Mutating a minibinder against a Vibrio breoganii DUF306 protein

The target is a DUF306 domain-containing protein from Vibrio breoganii, and the sequence used may be just one domain of it.

Target sequence: MSDSQNLAGKWQVTHLNGEVIVAGGEIVRPSLLITERMEVSGNAGCNNFIGRAEYEAGSFRIPHMGMTMMFCAMPAMDVESTFAGAMKSWSVVSFENETLYLDGPNGQVVLERF

The site lies mostly on strands, spanning target residues Glu39 to Asn43, Asn48 to Arg52, and Arg61 to Met69, with Lys88 on a helix nearby. The binder is a 65-residue miniprotein, and every mutation is made in it.

Starting binder: DEEEDEELLRRFIERLVEQYGVDDDEVDSIYERALRTARADGDKRVYVVEINGQTIIIVIPSADD

In silico complex, binder last:
Amino acid sequence: MSDSQNLAGKWQVTHLNGEVIVAGGEIVRPSLLITERMEVSGNAGCNNFIGRAEYEAGSFRIPHMGMTMMFCAMPAMDVESTFAGAMKSWSVVSFENETLYLDGPNGQVVLERF
Amino acid sequence: DEEEDEELLRRFIERLVEQYGVDDDEVDSIYERALRTARADGDKRVYVVEINGQTIIIVIPSADD
Repeated sequence: MSDSQNLAGKWQVTHLNGEVIVAGGEIVRPSLLITERMEVSGNAGCNNFIGRAEYEAGSFRIPHMGMTMMFCAMPAMDVESTFAGAMKSWSVVSFENETLYLDGPNGQVVLERF
Repeated sequence: DEEEDEELLRRFIERLVEQYGVDDDEVDSIYERALRTARADGDKRVYVVEINGQTIIIVIPSADD
């Protein structure tokens, strides 16, 4: 009960694989809304997405992510591909202060509430 | 699984209706039209949503297929 509520909220991605995402121009930081029922929605950097997340044994993934199909410049498409790819695999959840870390086999995602 | 994909499509359409300021009572008709466009493309289903004079392509991958 309380663990899934700690994930609930509005999150923006500040780092992917240790690299900061500098929003501006054609680059948008991915955003992720997680509800208490583990429904997710947001923007992956270019396209919007909606899905249902799974949270089990301290790990998190979004195995099914429906997305719009727009074409953006390559920097934005790279962000989207990296974010979406990381979300499909189980990532270990950890928090440091208000920062959420998702560490998985396909990358690390660092998120902050906004 | 197909039932889950259709639920995601509906949630997507509800979000788009809100985003574009379209009347909420149009959700069902937009959804039904989008469902009729459904096309399988490999391990994905592709839907065409026409809303607010725009055409939006939504792709929902099938994890169970």

All structures and binding effects here are computed estimates that only experiments could confirm. The starting design, which is the first running best, has no reliably predicted placement on the target.

Trial 1. The variant with Phe12 to Ala and Ile58 to Thr is predicted to have lower affinity for the target. The mutations remove hydrophobic bulk from the binder's first helix and third strand, respectively. Neither this variant nor the start docks convincingly, so contacts cannot explain the loss.

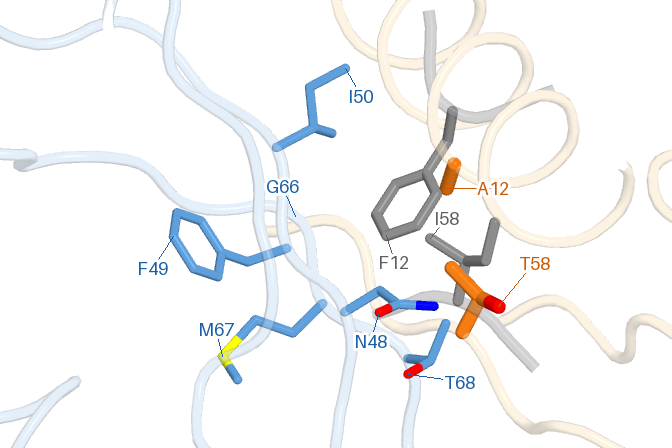
Phe12 to Ala and Ile58 to Thr near target Phe49, Ile50 and Thr68, with old side chains gray, new ones orange and target residues blue. Throughout, dashed lines are the polar contacts of just the one model drawn; only those that persist from model to model count as bonds in the text.

Trial 2. Phe12 to Trp with Arg15 to Lys is compared with the running best, and its computed binding is worse. The first helix receives a larger ring and trades a guanidinium group for an amine. The placement remains uncertain, and neither mutation can be singled out.

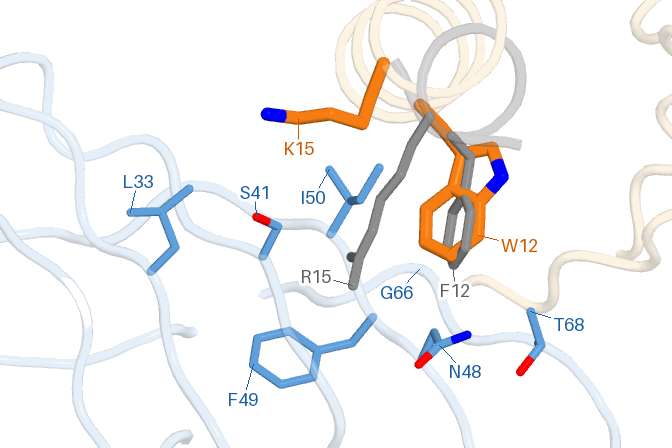
Phe12 to Trp and Arg15 to Lys near target Ser41, Asn48, Phe49 and Ile50.

Trial 3. The modelled interface for Leu8 to Gln with Pro61 to Ala is likely worse than that of the running best. One mutation makes a hydrophobic position in the first helix polar, and the other removes a proline from the third strand. There is still no dependable complex to interpret.

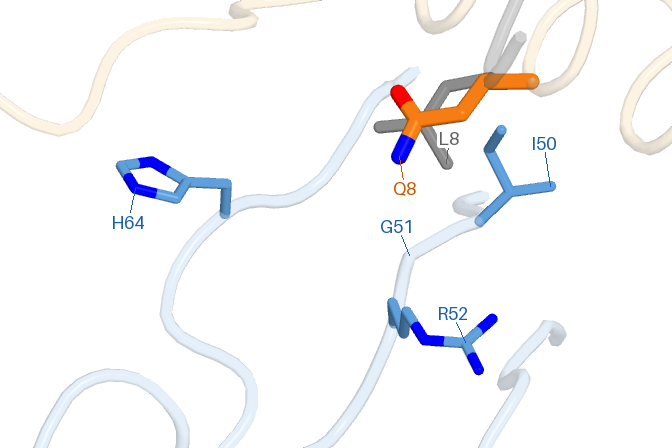
Leu8 to Gln near target Ile50, Gly51, Arg52 and His64.

Trial 4. With Phe12 to Tyr and Ile58 to Val, the binder is expected to grip the target less well. Adding a hydroxyl to the ring and trimming a methyl from the strand leaves the docking unresolved. The starting design remains the running best.

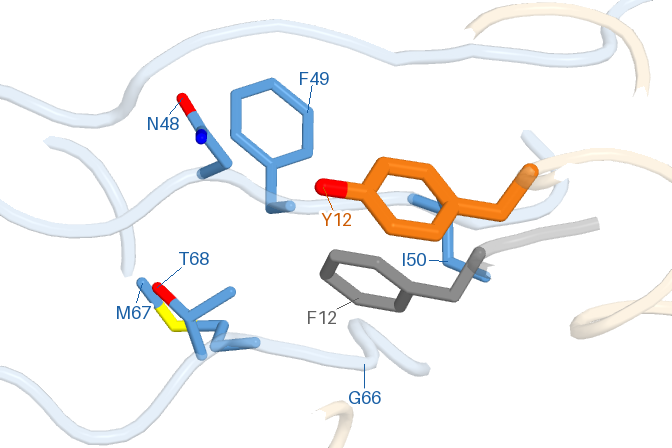
Phe12 to Tyr near target Asn48, Phe49, Ile50 and Thr68.

Trial 5. Pro61 to Glu is predicted to enhance affinity, and it becomes the running best. The binder now takes a well-defined position. In its third strand, Glu61 makes a backbone-to-backbone hydrogen bond with target Met65, while the side chain rests against target Lys88 and forms a salt bridge with it. Proline lacks a backbone NH and fits poorly into regular strands, so removing it may allow the two chains to pair. The charge pair could also help.

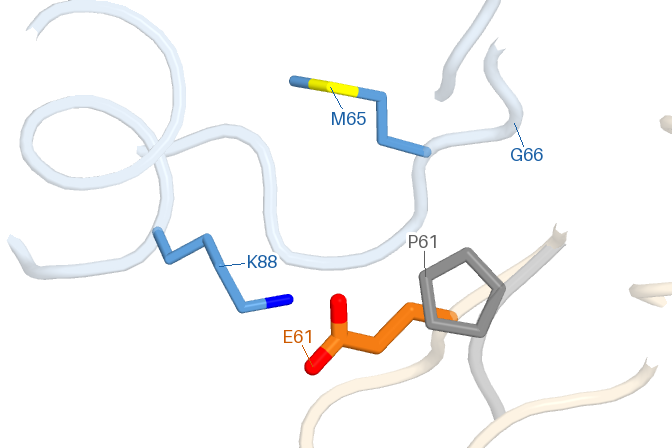
Pro61 to Glu with target Met65, Gly66 and Lys88.

Trial 6. Glu4 to Tyr with Leu8 to Ala is set against the running best, and its modelled binding is far worse. The well-defined placement disappears. Both positions lie in the first helix, where Glu4 only grazes target His64 but Leu8 nestles against target Ile50, Gly51, His64 and Met65. Alanine is too short to fill that space, which makes lost packing the likelier cause, although the bulky tyrosine cannot be ruled out.

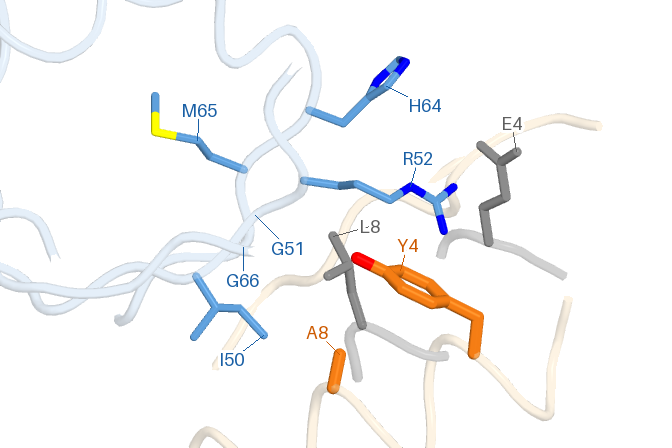
Leu8 to Ala and Glu4 to Tyr near target Ile50, Gly51, His64 and Met65.

Trial 7. The predicted interface for Glu61 to Tyr is about as good as that of the running best, so Glu61 stays. Tyrosine keeps the backbone hydrogen bond to target Met65 but gives up both the packing and the salt bridge with target Lys88. This suggests that the gain in trial 5 comes mainly from a backbone able to pair, with little owed to the charge.

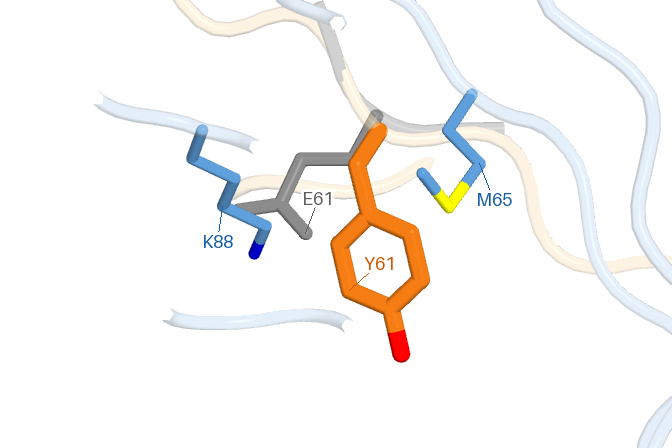
Glu61 to Tyr with target Met65 and Lys88.

Trial 8. With Glu4 to Gln and Glu61 to Asp, the binder's computed grip is about the same, and neither mutation is kept. Gln4 brushes target Arg52 as well as His64. The shorter Asp61 no longer lies against target Lys88, yet retains the salt bridge and the backbone bond to target Met65. That backbone bond is common to all three similarly performing residues at this position.

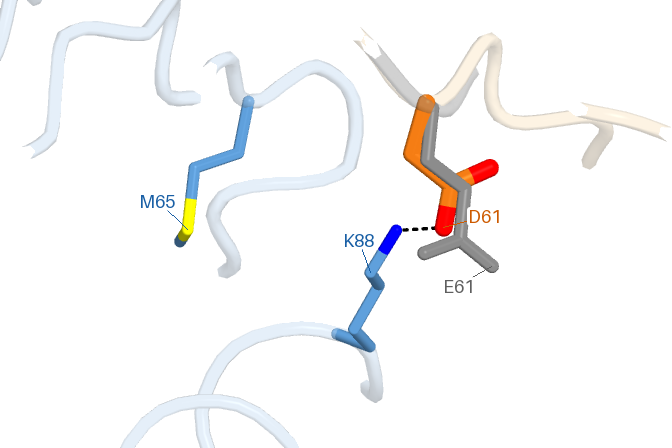
Glu61 to Asp with target Met65 and Lys88.

Trial 9. Phe12 to Met with Ile60 to Val is predicted to enhance affinity greatly, and both mutations enter the running best. Met12 keeps the phenylalanine's contacts with target Phe49, Ile50, Met67 and Thr68, and exchanges Gly66 for Asn48. Val60 sits against target Gly66, as isoleucine does. Elsewhere, binder Arg15 now lies against target Gly42 and hydrogen-bonds to its backbone, and binder Glu4 presses against target His64. A flexible, unbranched methionine may let the helix settle better than a rigid ring does, though this trial alone cannot separate the two mutations.

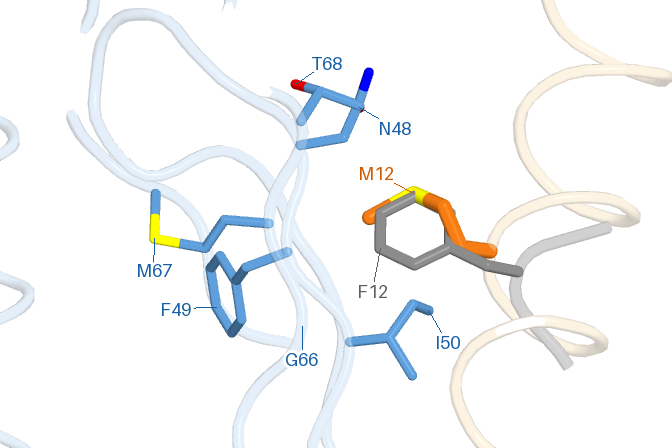
Phe12 to Met with target Asn48, Phe49, Ile50, Met67 and Thr68.

Trial 10. Ile57 to Met with Ser62 to Arg is compared with the running best, and its computed binding is better, so both are carried forward. In the third strand, Met57 keeps the backbone hydrogen bond to target Met69 but loses isoleucine's packing against it. Ser62 only skims target Pro63 and His64, whereas the long Arg62 lies against His64. Binder Glu4, meanwhile, loses its hydrogen bond and packing with that histidine. Arginine may cover the ring more effectively, but neither mutation is tested alone.

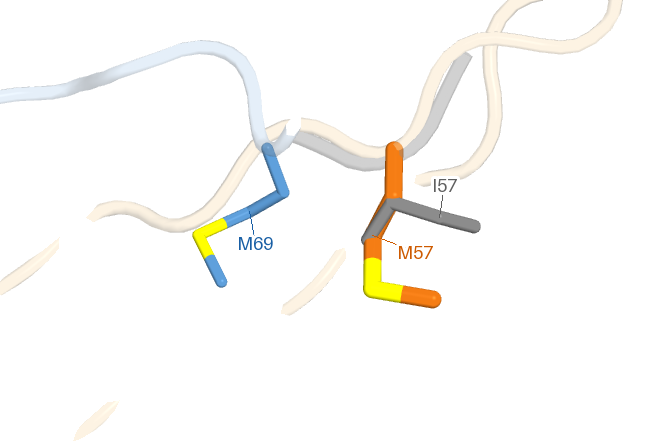
Ile57 to Met with target Met69.

Trial 11. The modelled interface for Ile58 to Val with Asp65 to Asn is likely on a par with that of the running best, which stands. Ile58 packs against target Thr68, while the shorter valine makes only glancing contact with target Met67 and Thr68. At the binder's C-terminus, residue 65 grazes target Arg61 whether or not its side chain is charged.

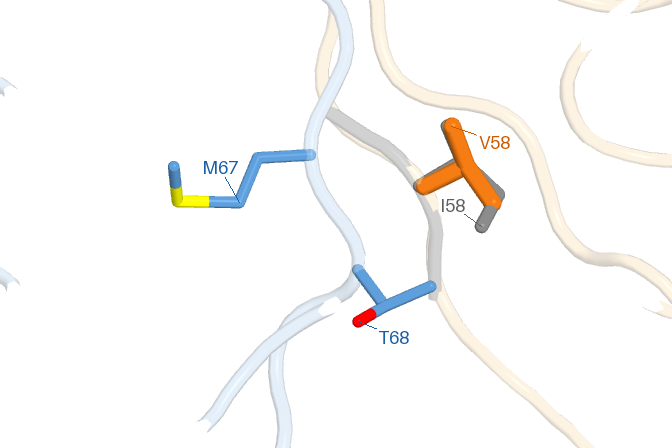
Ile58 to Val with target Met67 and Thr68.

Trial 12. With Val60 to Ile, the binder is expected to grip the target about as well, and Val60 stays. Both side chains rest on target Gly66, whose lack of a side chain appears to leave room for either. Since undoing this half of trial 9 has little effect, Met12 is the probable source of that large gain.

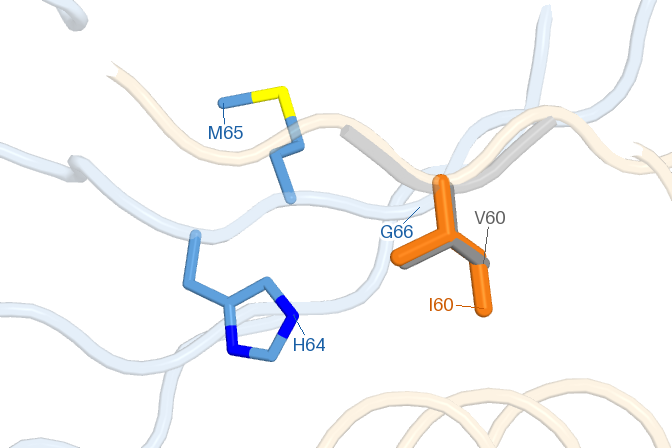
Val60 to Ile with target His64, Met65 and Gly66.

Trial 13. Ala63 to Asn with Asp65 to Asn is predicted to be affinity-neutral and is not adopted. In the binder's tail, Asn63 keeps the backbone hydrogen bond with target Pro63 but loses alanine's packing against it. The backbone of binder Asn65 gains a hydrogen bond to target Arg61. A bond at a chain end, probably mobile and exposed to water, may be worth little.

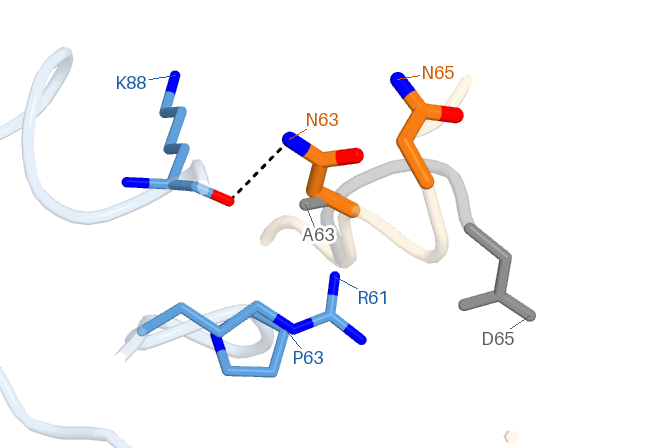
Ala63 to Asn and Asp65 to Asn with target Arg61, Pro63 and Lys88.

Trial 14. Glu4 to Gln is weighed against the running best, and its computed binding is equivalent, so Glu4 remains. Either residue makes only slight contact with target His64. As trial 8 also suggests, the negative charge at this end of the helix seems dispensable.

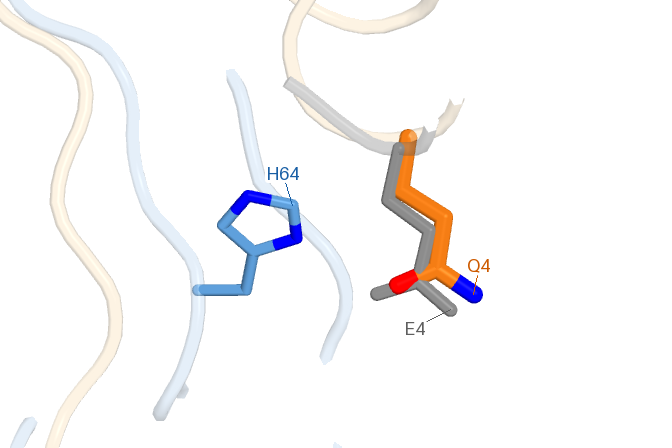
Glu4 to Gln with target His64.

Trial 15. The predicted interface for Ile58 to Val with Ala63 to Asn is likely equal to that of the running best, and neither is kept. Val58 again loosens the contact with target Thr68. Asn63 retains its backbone bond to target Pro63 and trades the packing there for a hydrogen bond to the backbone of target Lys88. Binder Glu7 also comes close to the like-charged target Glu39. These shifts may be minor or may cancel.

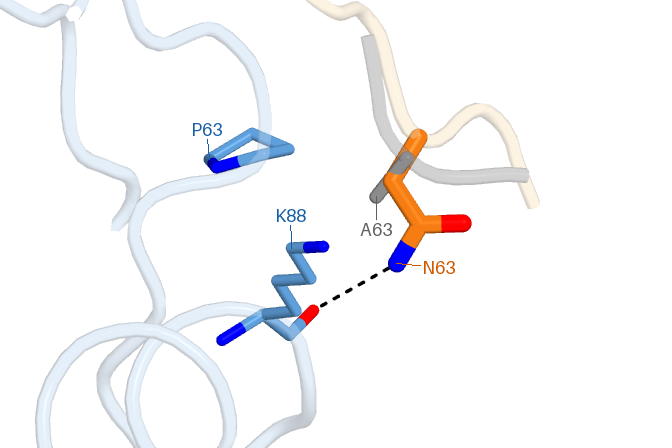
Ala63 to Asn with target Pro63 and Lys88.

Trial 16. With Ala63 to Asn alone, the modelled grip is about the same, and Ala63 stays. The backbone bond to target Pro63 persists without the packing. The bond to target Lys88 seen in trial 15 does not recur, so it looks like an unreliable feature of asparagine here.

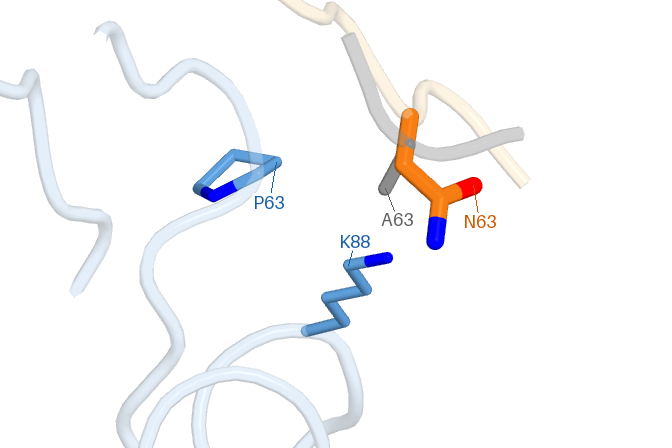
Ala63 to Asn with target Pro63 and Lys88.

Trial 17. Ile58 to Val alone is predicted to leave affinity essentially unchanged, and Ile58 is retained. Firm packing against target Thr68 again gives way to light contact with target Met67 and Thr68. The extra methyl seems to add little, perhaps because binder Met12, Leu16 and Ile56 also cover that threonine.

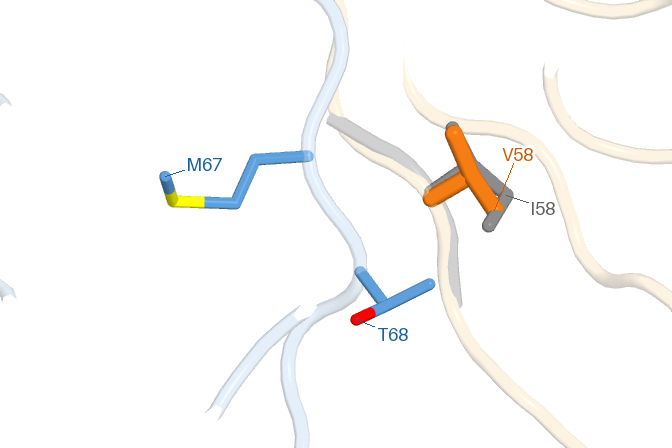
Ile58 to Val with target Met67 and Thr68.

Trial 18. Ser29 to Thr with Asp65 to Asn is compared with the running best, and its computed binding is equivalent, so neither is adopted. Position 29, in the binder's second helix, has no lasting contact with the target before or after. Asn65 loses the faint contact with target Arg61, and binder Glu7 again approaches target Glu39, with no evident net cost.

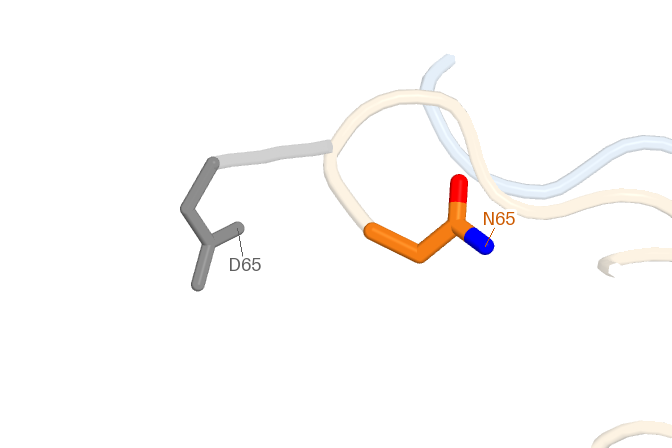
Asp65 to Asn, with the old binder laid onto the new pose and no target residue close enough to draw.

Trial 19. The modelled interface for Arg10 to Tyr is likely no different from that of the running best, so Arg10 stays. Although this position is in the first helix, neither side chain engages the target consistently, which probably explains why exchanging a charge for a ring matters so little.

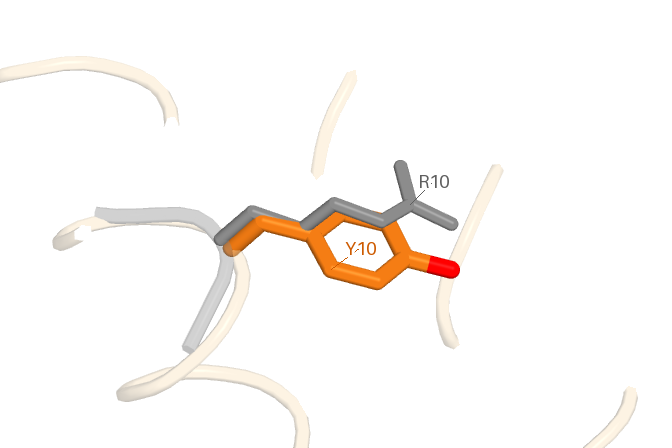
Arg10 to Tyr, with no target residue close enough to draw.

The overall best is the design from trial 10, carrying Phe12 to Met, Ile57 to Met, Ile60 to Val, Pro61 to Glu and Ser62 to Arg. It is predicted to bind far better than the start, with a confidently modelled interface.

Final binder: DEEEDEELLRRMIERLVEQYGVDDDEVDSIYERALRTARADGDKRVYVVEINGQTIMIVVERADD

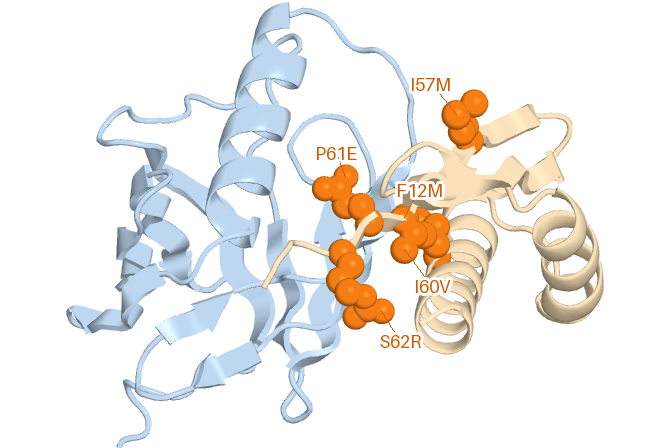
The whole final complex, with the target pale blue, the binder pale orange and side chains that differ from the start as orange spheres.

Against this target, the predictions favor a binder that pairs a strand with the target's backbone and lays a helix alongside. Binder residues 57, 59, 61 and 63 make backbone hydrogen bonds with target Met69, Met67, Met65 and Pro63, respectively. Proline at 61 is best avoided, while Glu, Asp and Tyr all serve, so the salt bridge to target Lys88 appears optional. Ile or Val suits both position 58, beside target Thr68, and position 60, over target Gly66. Arg62 against target His64 is favored in combination with Met57.

On the helix, the predictions favor a flexible hydrophobic side chain at 12, with methionine reaching across target Asn48, Phe49, Ile50, Met67 and Thr68. Leucine at 8 covers target Ile50, Gly51, His64 and Met65. Ala or Gln at 8, and Ala, Trp or Tyr at 12, appear only in poorer designs, though always with a second mutation and, except for Ala8, before any placement is established. Polar binder residues border this core: Asp5 hydrogen-bonds to target His64, Arg11 to the backbone of target Val40 and Gly51, Arg15 to target Gly42 and Asn48, and Gln19 to target Asn48, although none is tested alone. Conservative changes at binder positions 4, 29 and 65, and the side-chain swaps at 10 and 63, offer no predicted gain. The modelled priorities are to keep the strand free to pair and to preserve the hydrophobic fit at positions 8 and 12.